The target is a two-component system response regulator from Bacteroidota: MEILVIDDKQSLSELVAQFLGQSYQVTTKENGLEALTWLQKGNLPDLIITDLEMPEMDGFVFIEKVKGSGLFSDIPIIVLSCRESSADRIKCLKLGAQDYMVKPFNPEELLIRVDKLIMQ

The starting binder is a nanobody: QVQLQESGGGLVQPGGSLRLSCAASGFTFSSYSMYWVRQAPEKGLEWVSTILHDDGETYYKDSVKGRFTVSRDNAKNTLYLQMNSLKPEDAAQYYCAKLKYSGYGLRYTRDSEDYRGQGTQVTVSS

A model of the two together, with the target as the first chain:
């Protein structure tokens, strides 16, 4: 079972990857463009965790491209973002994200949410 | 060579306090996030706390949040864990740790290597 983590804060990506790496294989990418390129090379994770505010390709655009793809649209997406507004949460859910968590977050809670989505 | 050396453990009564230290050498300390893990007898390693290298943001296991405080002094290459209101369930061997490698494009697994020290024992008893 493989997870793709996308966040432009390297230290945070490492925290998430180290924590989830206890149970999963985890690959990190620094923005939506690098993540999309990785997917297009034939890498299919079982779940994606993405930030919203990233250089090159932000998380909103990334979610839209993944969920609009016939090949990738079934991959569940959790948003992990500093954005707290209901509007941002609703926008991500309408784009097809399965869950939304606000930073700062509890890594133990993140694992529980990941487990629930992958086991579905 | 990366070296991590924990100290400051001991025997304390429930409700007591201890401050753990981790002396680091052999790497650029300020460039790595640092974390504490613990292991009770016949249990696996359990993550306790992390402090990020760039902005010093801290993360805690839920059962220690509000009681433990992780901090670092980059000038002294030292990581700390202030443990207050200690409970019997906190008794364990405590280790400081860092990832062997950092950066994007790495694949993280259970078998990914971390560096950690020899540990320091915390015992909580009446």
């Amino acid at each position: 079972m493989e997870i793709l983590v996308i966040d432009d804060k390297q230290s945070l990506s490492e925290l998430v990857a180290q924590f989830l790496g206890q149970s999963y294989q985890v690959t990190t990418k620094e923005n939506g463009l690098e993540a999309l390129t990785w997917l297009q090379k034939g890498n299919l994770p079982d779940l994606i965790i993405t930030d919203l505010e990233m250089p090159e390709m932000d998380g909103f655009v990334f979610i839209e491209k993944v969920k609009g793809s016939g090949l990738f649209s079934d991959i569940p997406i959790i948003v992990l973002s500093c954005r707290e507004s209901s509007a941002d949460r609703i926008k991500c859910l309408k784009l097809g994200a399965q869950d939304y968590m606000v930073k700062p977050f509890n890594p133990e809670e993140l694992l529980i949410r990941v487990d629930k989505l992958i086991m579905q | 060579q990366v070296q991590l050396q924990e100290s400051g453990g001991g025997l304390v009564q429930p409700g007591g306090s201890l401050r753990l230290s981790c002396a680091a050498s052999g790497f650029t300390f300020s460039s790595y996030s640092m974390y504490w893990v613990r292991q009770a007898p016949e249990k696996g390693l359990e993550w306790v706390s992390t402090i990020l290298h760039d902005d010093g943001e801290t993360y805690y296991k839920d059962s220690v949040k509000g009681r433990f405080t992780v901090s670092r002094d980059n000038a002294k290459n030292t990581l700390y864990l202030q443990m207050n209101s200690l409970k019997p369930e906190d008794a364990a061997q405590y280790y400081c740790a860092k990832l062997k490698y950092s950066g994007y494009g790495l694949r993280y697994t259970r078998d990914s290597e971390d560096y950690r020290g020899q540990g320091t024992q915390v015992t909580v008893s009446s």

The site spans the target's helix from Gln10 to Gln22, the neighboring strand around Val26 and Thr28, and a patch from Phe105 to Glu108. Numbering is sequential along each chain and follows no antibody scheme. All structures and binding changes here are computed predictions, not measurements.

The first candidate, Y59R in CDR2, is predicted to weaken binding greatly. Binder Tyr59 lies against target Leu12, Leu15, Phe105 and Pro107, whereas the arginine variant cannot be placed reliably. A charge probably suits this nonpolar patch poorly.

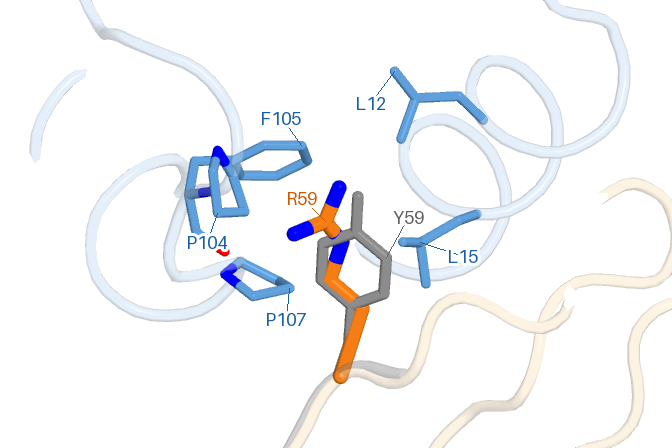
Y59R overlaid on the earlier pose near target Leu15, Phe105 and Pro107, with the old side chain gray, the new one orange and target residues blue. Here and below, any dashes link polar atoms that lie close in one sampled model; only those that persist from model to model count as bonds in the text.

Combining Y35D, L52Y and G105L is predicted to diminish binding sharply. In the starting binder, Tyr35 meets target Gln18, Leu52 rests on target Ser11 and Leu15, and Gly105 grazes target Thr28. With all three CDRs altered and no dependable pose, the cause is unresolved.

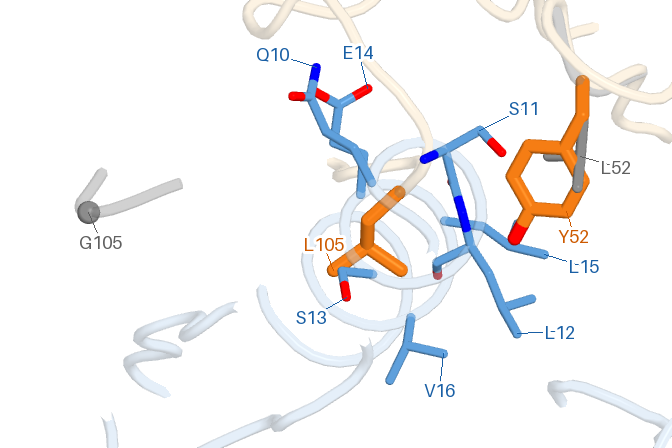
L52Y and G105L overlaid on the earlier pose, with target Gln10 through Val16.

The CDR3 pair L99S and R107Y is predicted to weaken binding severely. It removes the leucine that contacts target Glu14 and Gln18 and the charge that pairs with target Glu2. Either loss could matter, but the variant's placement is too uncertain to tell.

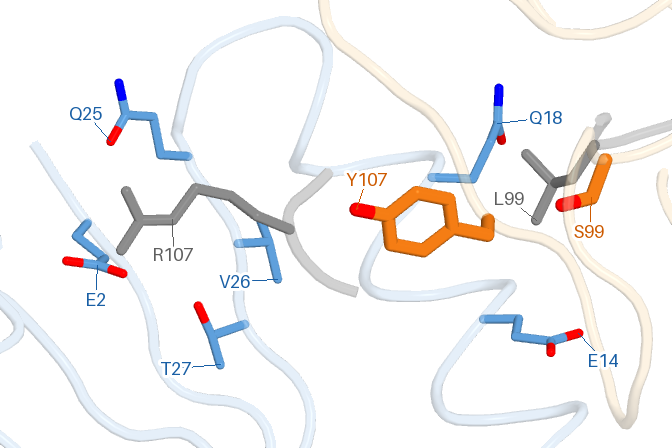
L99S and R107Y overlaid on the earlier pose near target Glu2, Glu14 and Gln18.

With D54V and R107H, predicted binding diminishes greatly. Valine cannot reproduce the side-chain hydrogen bond from binder Asp54 to target Ser11, and a mostly neutral histidine is probably a poor partner for target Glu2. No trustworthy pose emerges, and the starting design remains the running best.

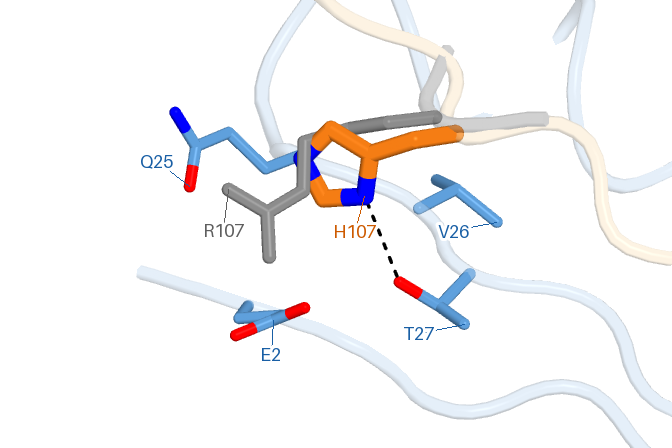
R107H beside target Glu2, Gln25, Val26 and Thr27.

L106R in CDR3 is predicted to leave binding about the same and is not kept. Both side chains only skim the target strand at Val26 and Thr27, which may explain the tolerance. Elsewhere, binder Lys61 stops packing against target Glu108.

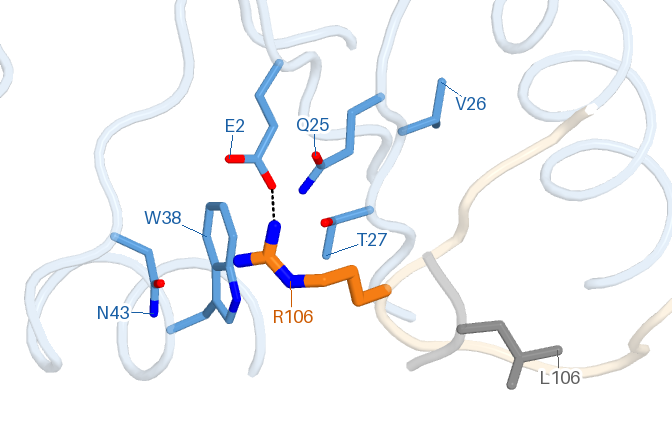
L106R near target Gln25, Val26 and Thr27.

Together, S102T and E113F in CDR3 are predicted to boost binding. Binder Ser102 only brushes target Gln10 and Glu14, while threonine hydrogen-bonds to both, perhaps because its branch steadies the hydroxyl. Binder Glu113 has no lasting partner, while phenylalanine lies against target Gln18. Binder Tyr35 also gains contact with target Leu15, and the binder's Gly105 backbone bonds to target Thr28. Neither replacement can be credited alone, and both enter the running best.

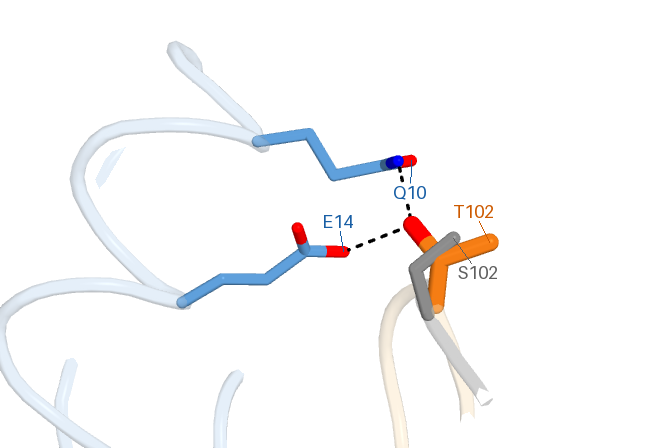
S102T with target Gln10 and Glu14.

Y59M is predicted to weaken binding. Methionine keeps contact with target Leu15 but gives up Leu12, Phe105 and Pro107, and binder Leu52 slips off target Leu15. A nonpolar chain seems insufficient here without the breadth of a ring.

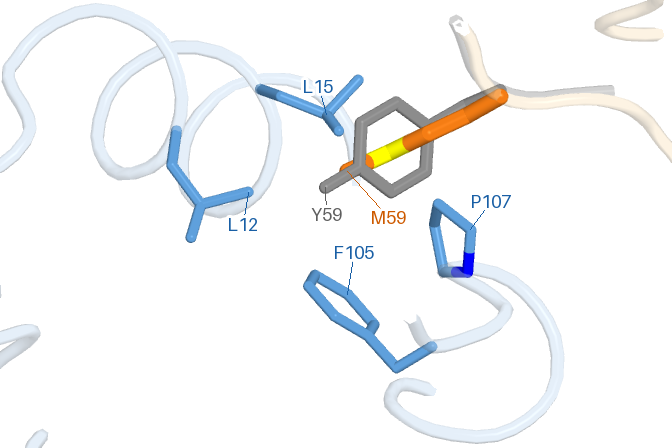
Y59M among target Leu12, Leu15, Phe105 and Pro107.

A candidate carrying L52F, D54G and G103L is predicted to diminish binding steeply. It enlarges the binder side chain against target Ser11 and Leu15, deletes the aspartate bonded to Ser11, and adds bulk to a glycine whose backbone bonds to target Glu14. Crowding is plausible, but there is no reliable pose to check.

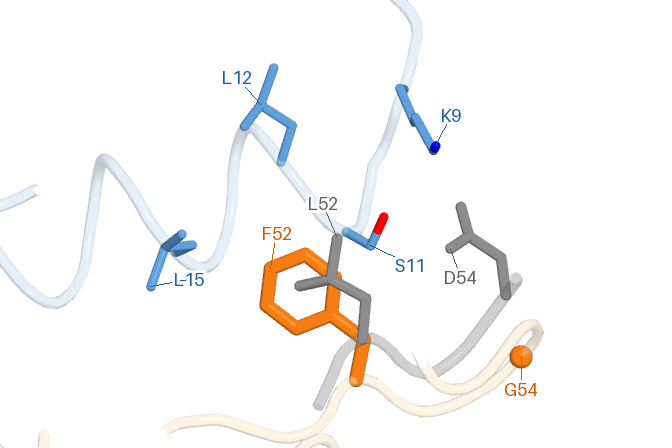
L52F and D54G near target Lys9, Ser11, Leu12 and Leu15.

The CDR2 replacement H53Y is predicted to strengthen binding and joins the running best. Both rings rest on target Ser11, and binder Tyr35 loses its contact with target Leu15. The larger ring may cover the start of the helix better, though the contacts do not explain the gain.

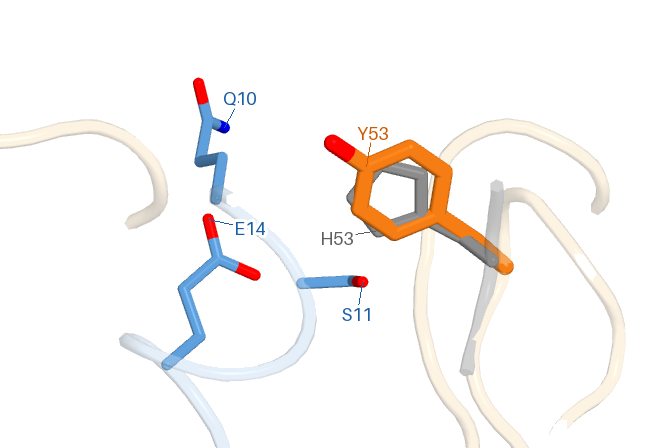
H53Y beside target Gln10, Ser11 and Glu14.

Y104L with F113L leaves predicted binding essentially unchanged, and neither is carried forward. Binder Tyr104 hydrogen-bonds to the target backbone at Asp7, Asp8 and Gln10 and lies against Gln10, Thr28, Lys29 and Glu30. Leucine retains only the packing with Gln10 and Glu30. Binder Leu113 still meets target Gln18, and the backbone bond to target Thr28 passes from binder Gly105 to Leu106, so the loop may be compensating.

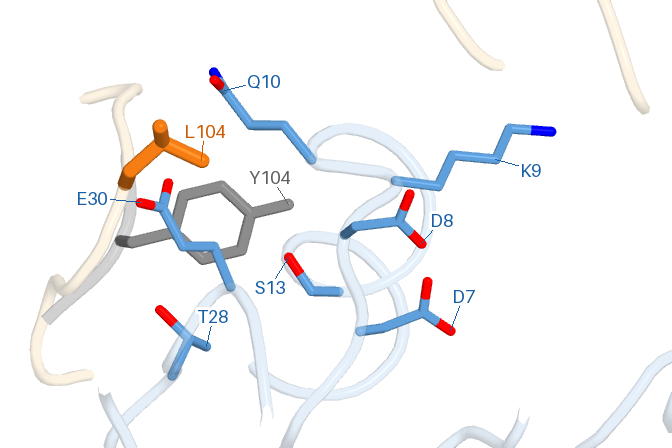
Y104L with target Asp7, Asp8, Gln10, Thr28 and Glu30.

R107K alone is predicted to make little difference to binding and is set aside. Lysine preserves the salt bridge to target Glu2 and adds contact with target Gln25, while binder Asp62 loses its hydrogen bond to target Asn106. Either positive side chain appears to serve.

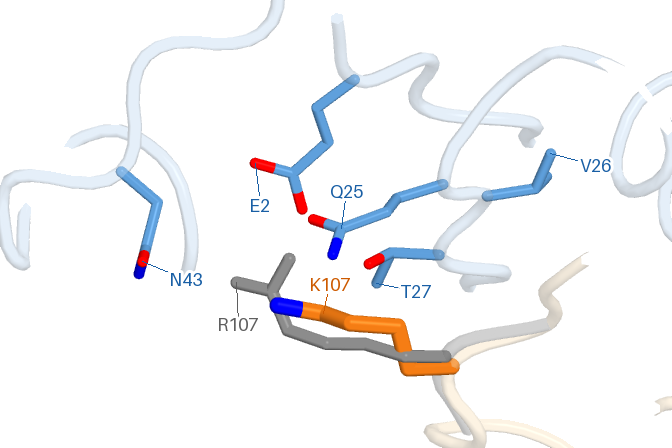
R107K near target Glu2 and Gln25.

The CDR3 combination L99P, L106I and R107K is predicted to boost binding and becomes the running best. Binder Pro99 only grazes target Gln18, giving up leucine's packing there and at Glu14. Binder Ile106 skims the strand as leucine does, and Lys107 again engages target Glu2 and Gln25. Elsewhere, binder Tyr35 regains target Leu15, Tyr53 hydrogen-bonds to target Gln10, and Thr102 trades packing for hydrogen bonding at target Glu14. Since R107K alone is neutral, the gain probably involves the proline or isoleucine, perhaps through a stiffer loop.

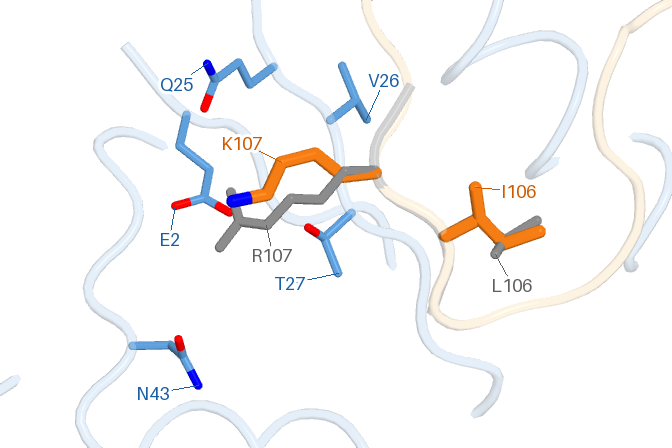
R107K and L106I with target Glu2, Gln25, Val26 and Thr27.

G105I is predicted to weaken binding greatly. Binder Gly105 pairs backbone to backbone with target Thr28. Isoleucine still makes a backbone hydrogen bond to that residue, and binder Ile106 gains one to target Thr27, but binder Lys107 loses its salt bridge to target Glu2. The added bulk may shift the loop along the strand.

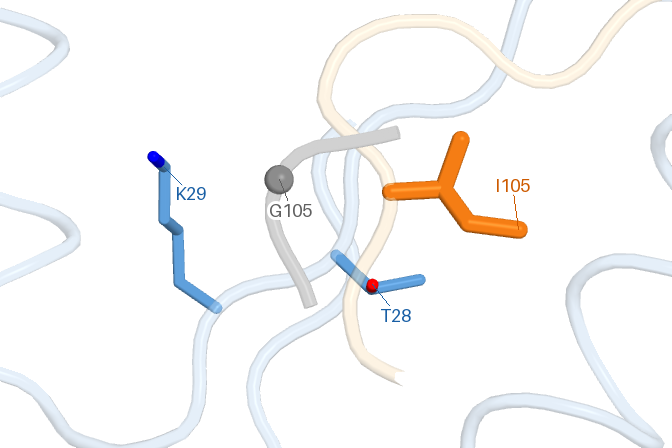
G105I beside target Thr28 and Lys29.

Predicted binding diminishes with T102G. Without the hydroxyl, this position loses its hydrogen bonds to target Gln10 and Glu14. The bonds from binder Tyr53 to target Gln10 and from binder Arg110 to the target's Gln22 backbone also go, suggesting that threonine supports a wider polar network.

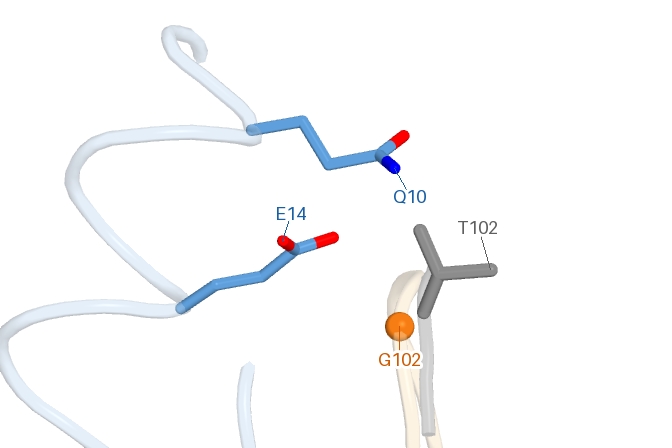
T102G with target Gln10 and Glu14.

Back in CDR2, Y59T is predicted to diminish binding sharply. Tyrosine covers target Leu15, Phe105 and Pro107, whereas the short threonine scarcely reaches the latter two. In the binder framework, Lys61 loses its packing and Asp62 its backbone bond with target Glu108, so the ring may help seat this whole flank.

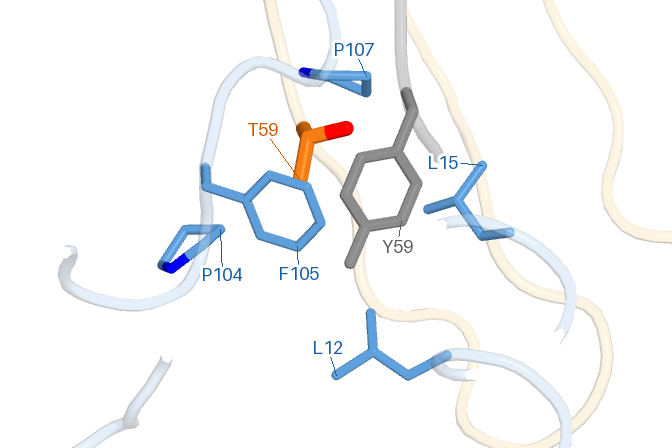
Y59T among target Leu12, Leu15, Phe105 and Pro107.

Pairing L52I with S112R is predicted to weaken binding severely. Where binder Ser112 hardly reaches target Gln18, arginine lies along Gln18, Gly21 and Gln22 and hydrogen-bonds to both glutamines. However, binder Ile52 keeps target Ser11 while losing Leu15, and binder Arg110 loses its bond to the target's Gln22 backbone. These losses may outweigh the new contacts, and either replacement could be responsible.

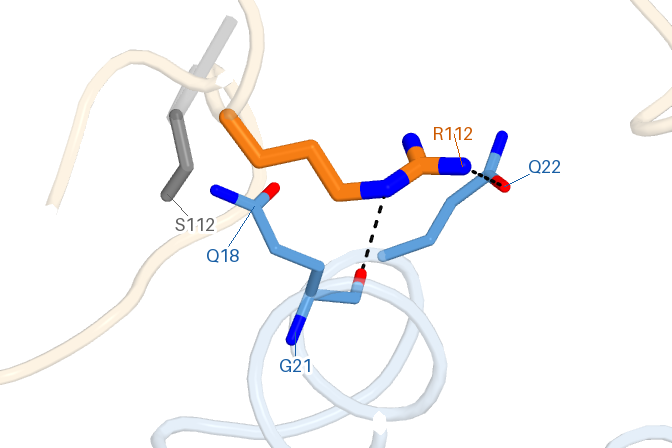
S112R near target Gln18, Gly21 and Gln22.

With G105L, binding is predicted to diminish greatly. The backbone pairing with target Thr28 survives, binder Ile106 bonds to target Thr27, and binder Tyr108 gains packing with target Val26. Yet, as with isoleucine, the salt bridge from binder Lys107 to target Glu2 breaks, again suggesting that bulk here displaces the loop.

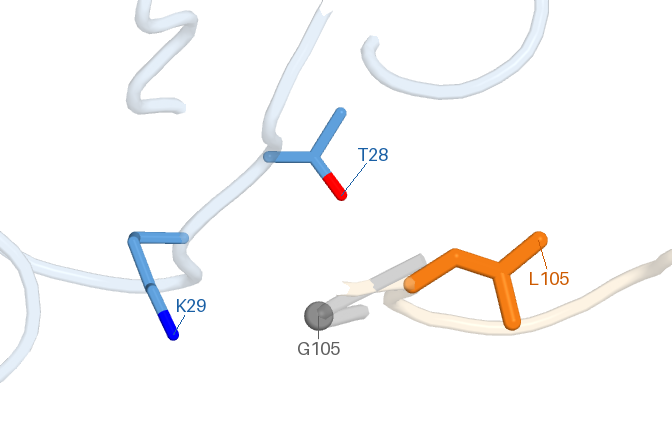
G105L beside target Thr28 and Lys29.

The overall best carries H53Y, L99P, S102T, L106I, R107K and E113F. It has a confidently modelled interface and is predicted to bind far more strongly than the start.

Its sequence is: QVQLQESGGGLVQPGGSLRLSCAASGFTFSSYSMYWVRQAPEKGLEWVSTILYDDGETYYKDSVKGRFTVSRDNAKNTLYLQMNSLKPEDAAQYYCAKPKYTGYGIKYTRDSFDYRGQGTQVTVSS

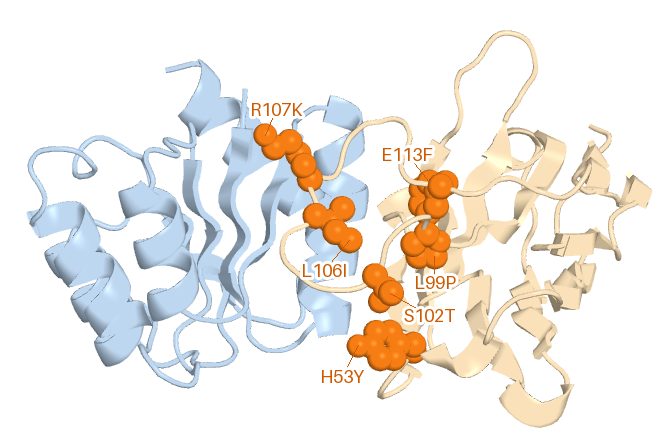
The final complex, with the target pale blue, the binder pale orange and side chains that differ from the start as orange spheres.

Against this target, the predictions favor a broad aromatic side chain at binder position 59, covering target Leu15, Phe105 and Pro107. Charged, slender and short substitutes all fare worse. Binder Tyr35, Trp47, Thr50 and Leu52 extend this packing along the helix. Leu52 seems worth keeping, though it is only ever replaced in combinations.

The helix's polar side favors hydrogen-bonding partners: binder Thr102 for target Gln10 and Glu14, and binder Tyr53 for Gln10. Binder Asp54 bonds to target Ser11, and the untested acids Asp55 and Glu57 pair with target Lys9. A nonpolar residue at binder position 113, against target Gln18, accompanies a predicted gain, as do binder Pro99 and Ile106.

Along the strand, the predictions favor glycine at binder position 105, backbone pairing with target Val26 and Thr28, and lysine or arginine at binder position 107 for target Glu2. Binder positions 104 and 106 appear more forgiving. Bulk at 105 and loss of the hydroxyl at 102 are disfavored, as are replacements that add local contacts while breaking the salt bridge to target Glu2.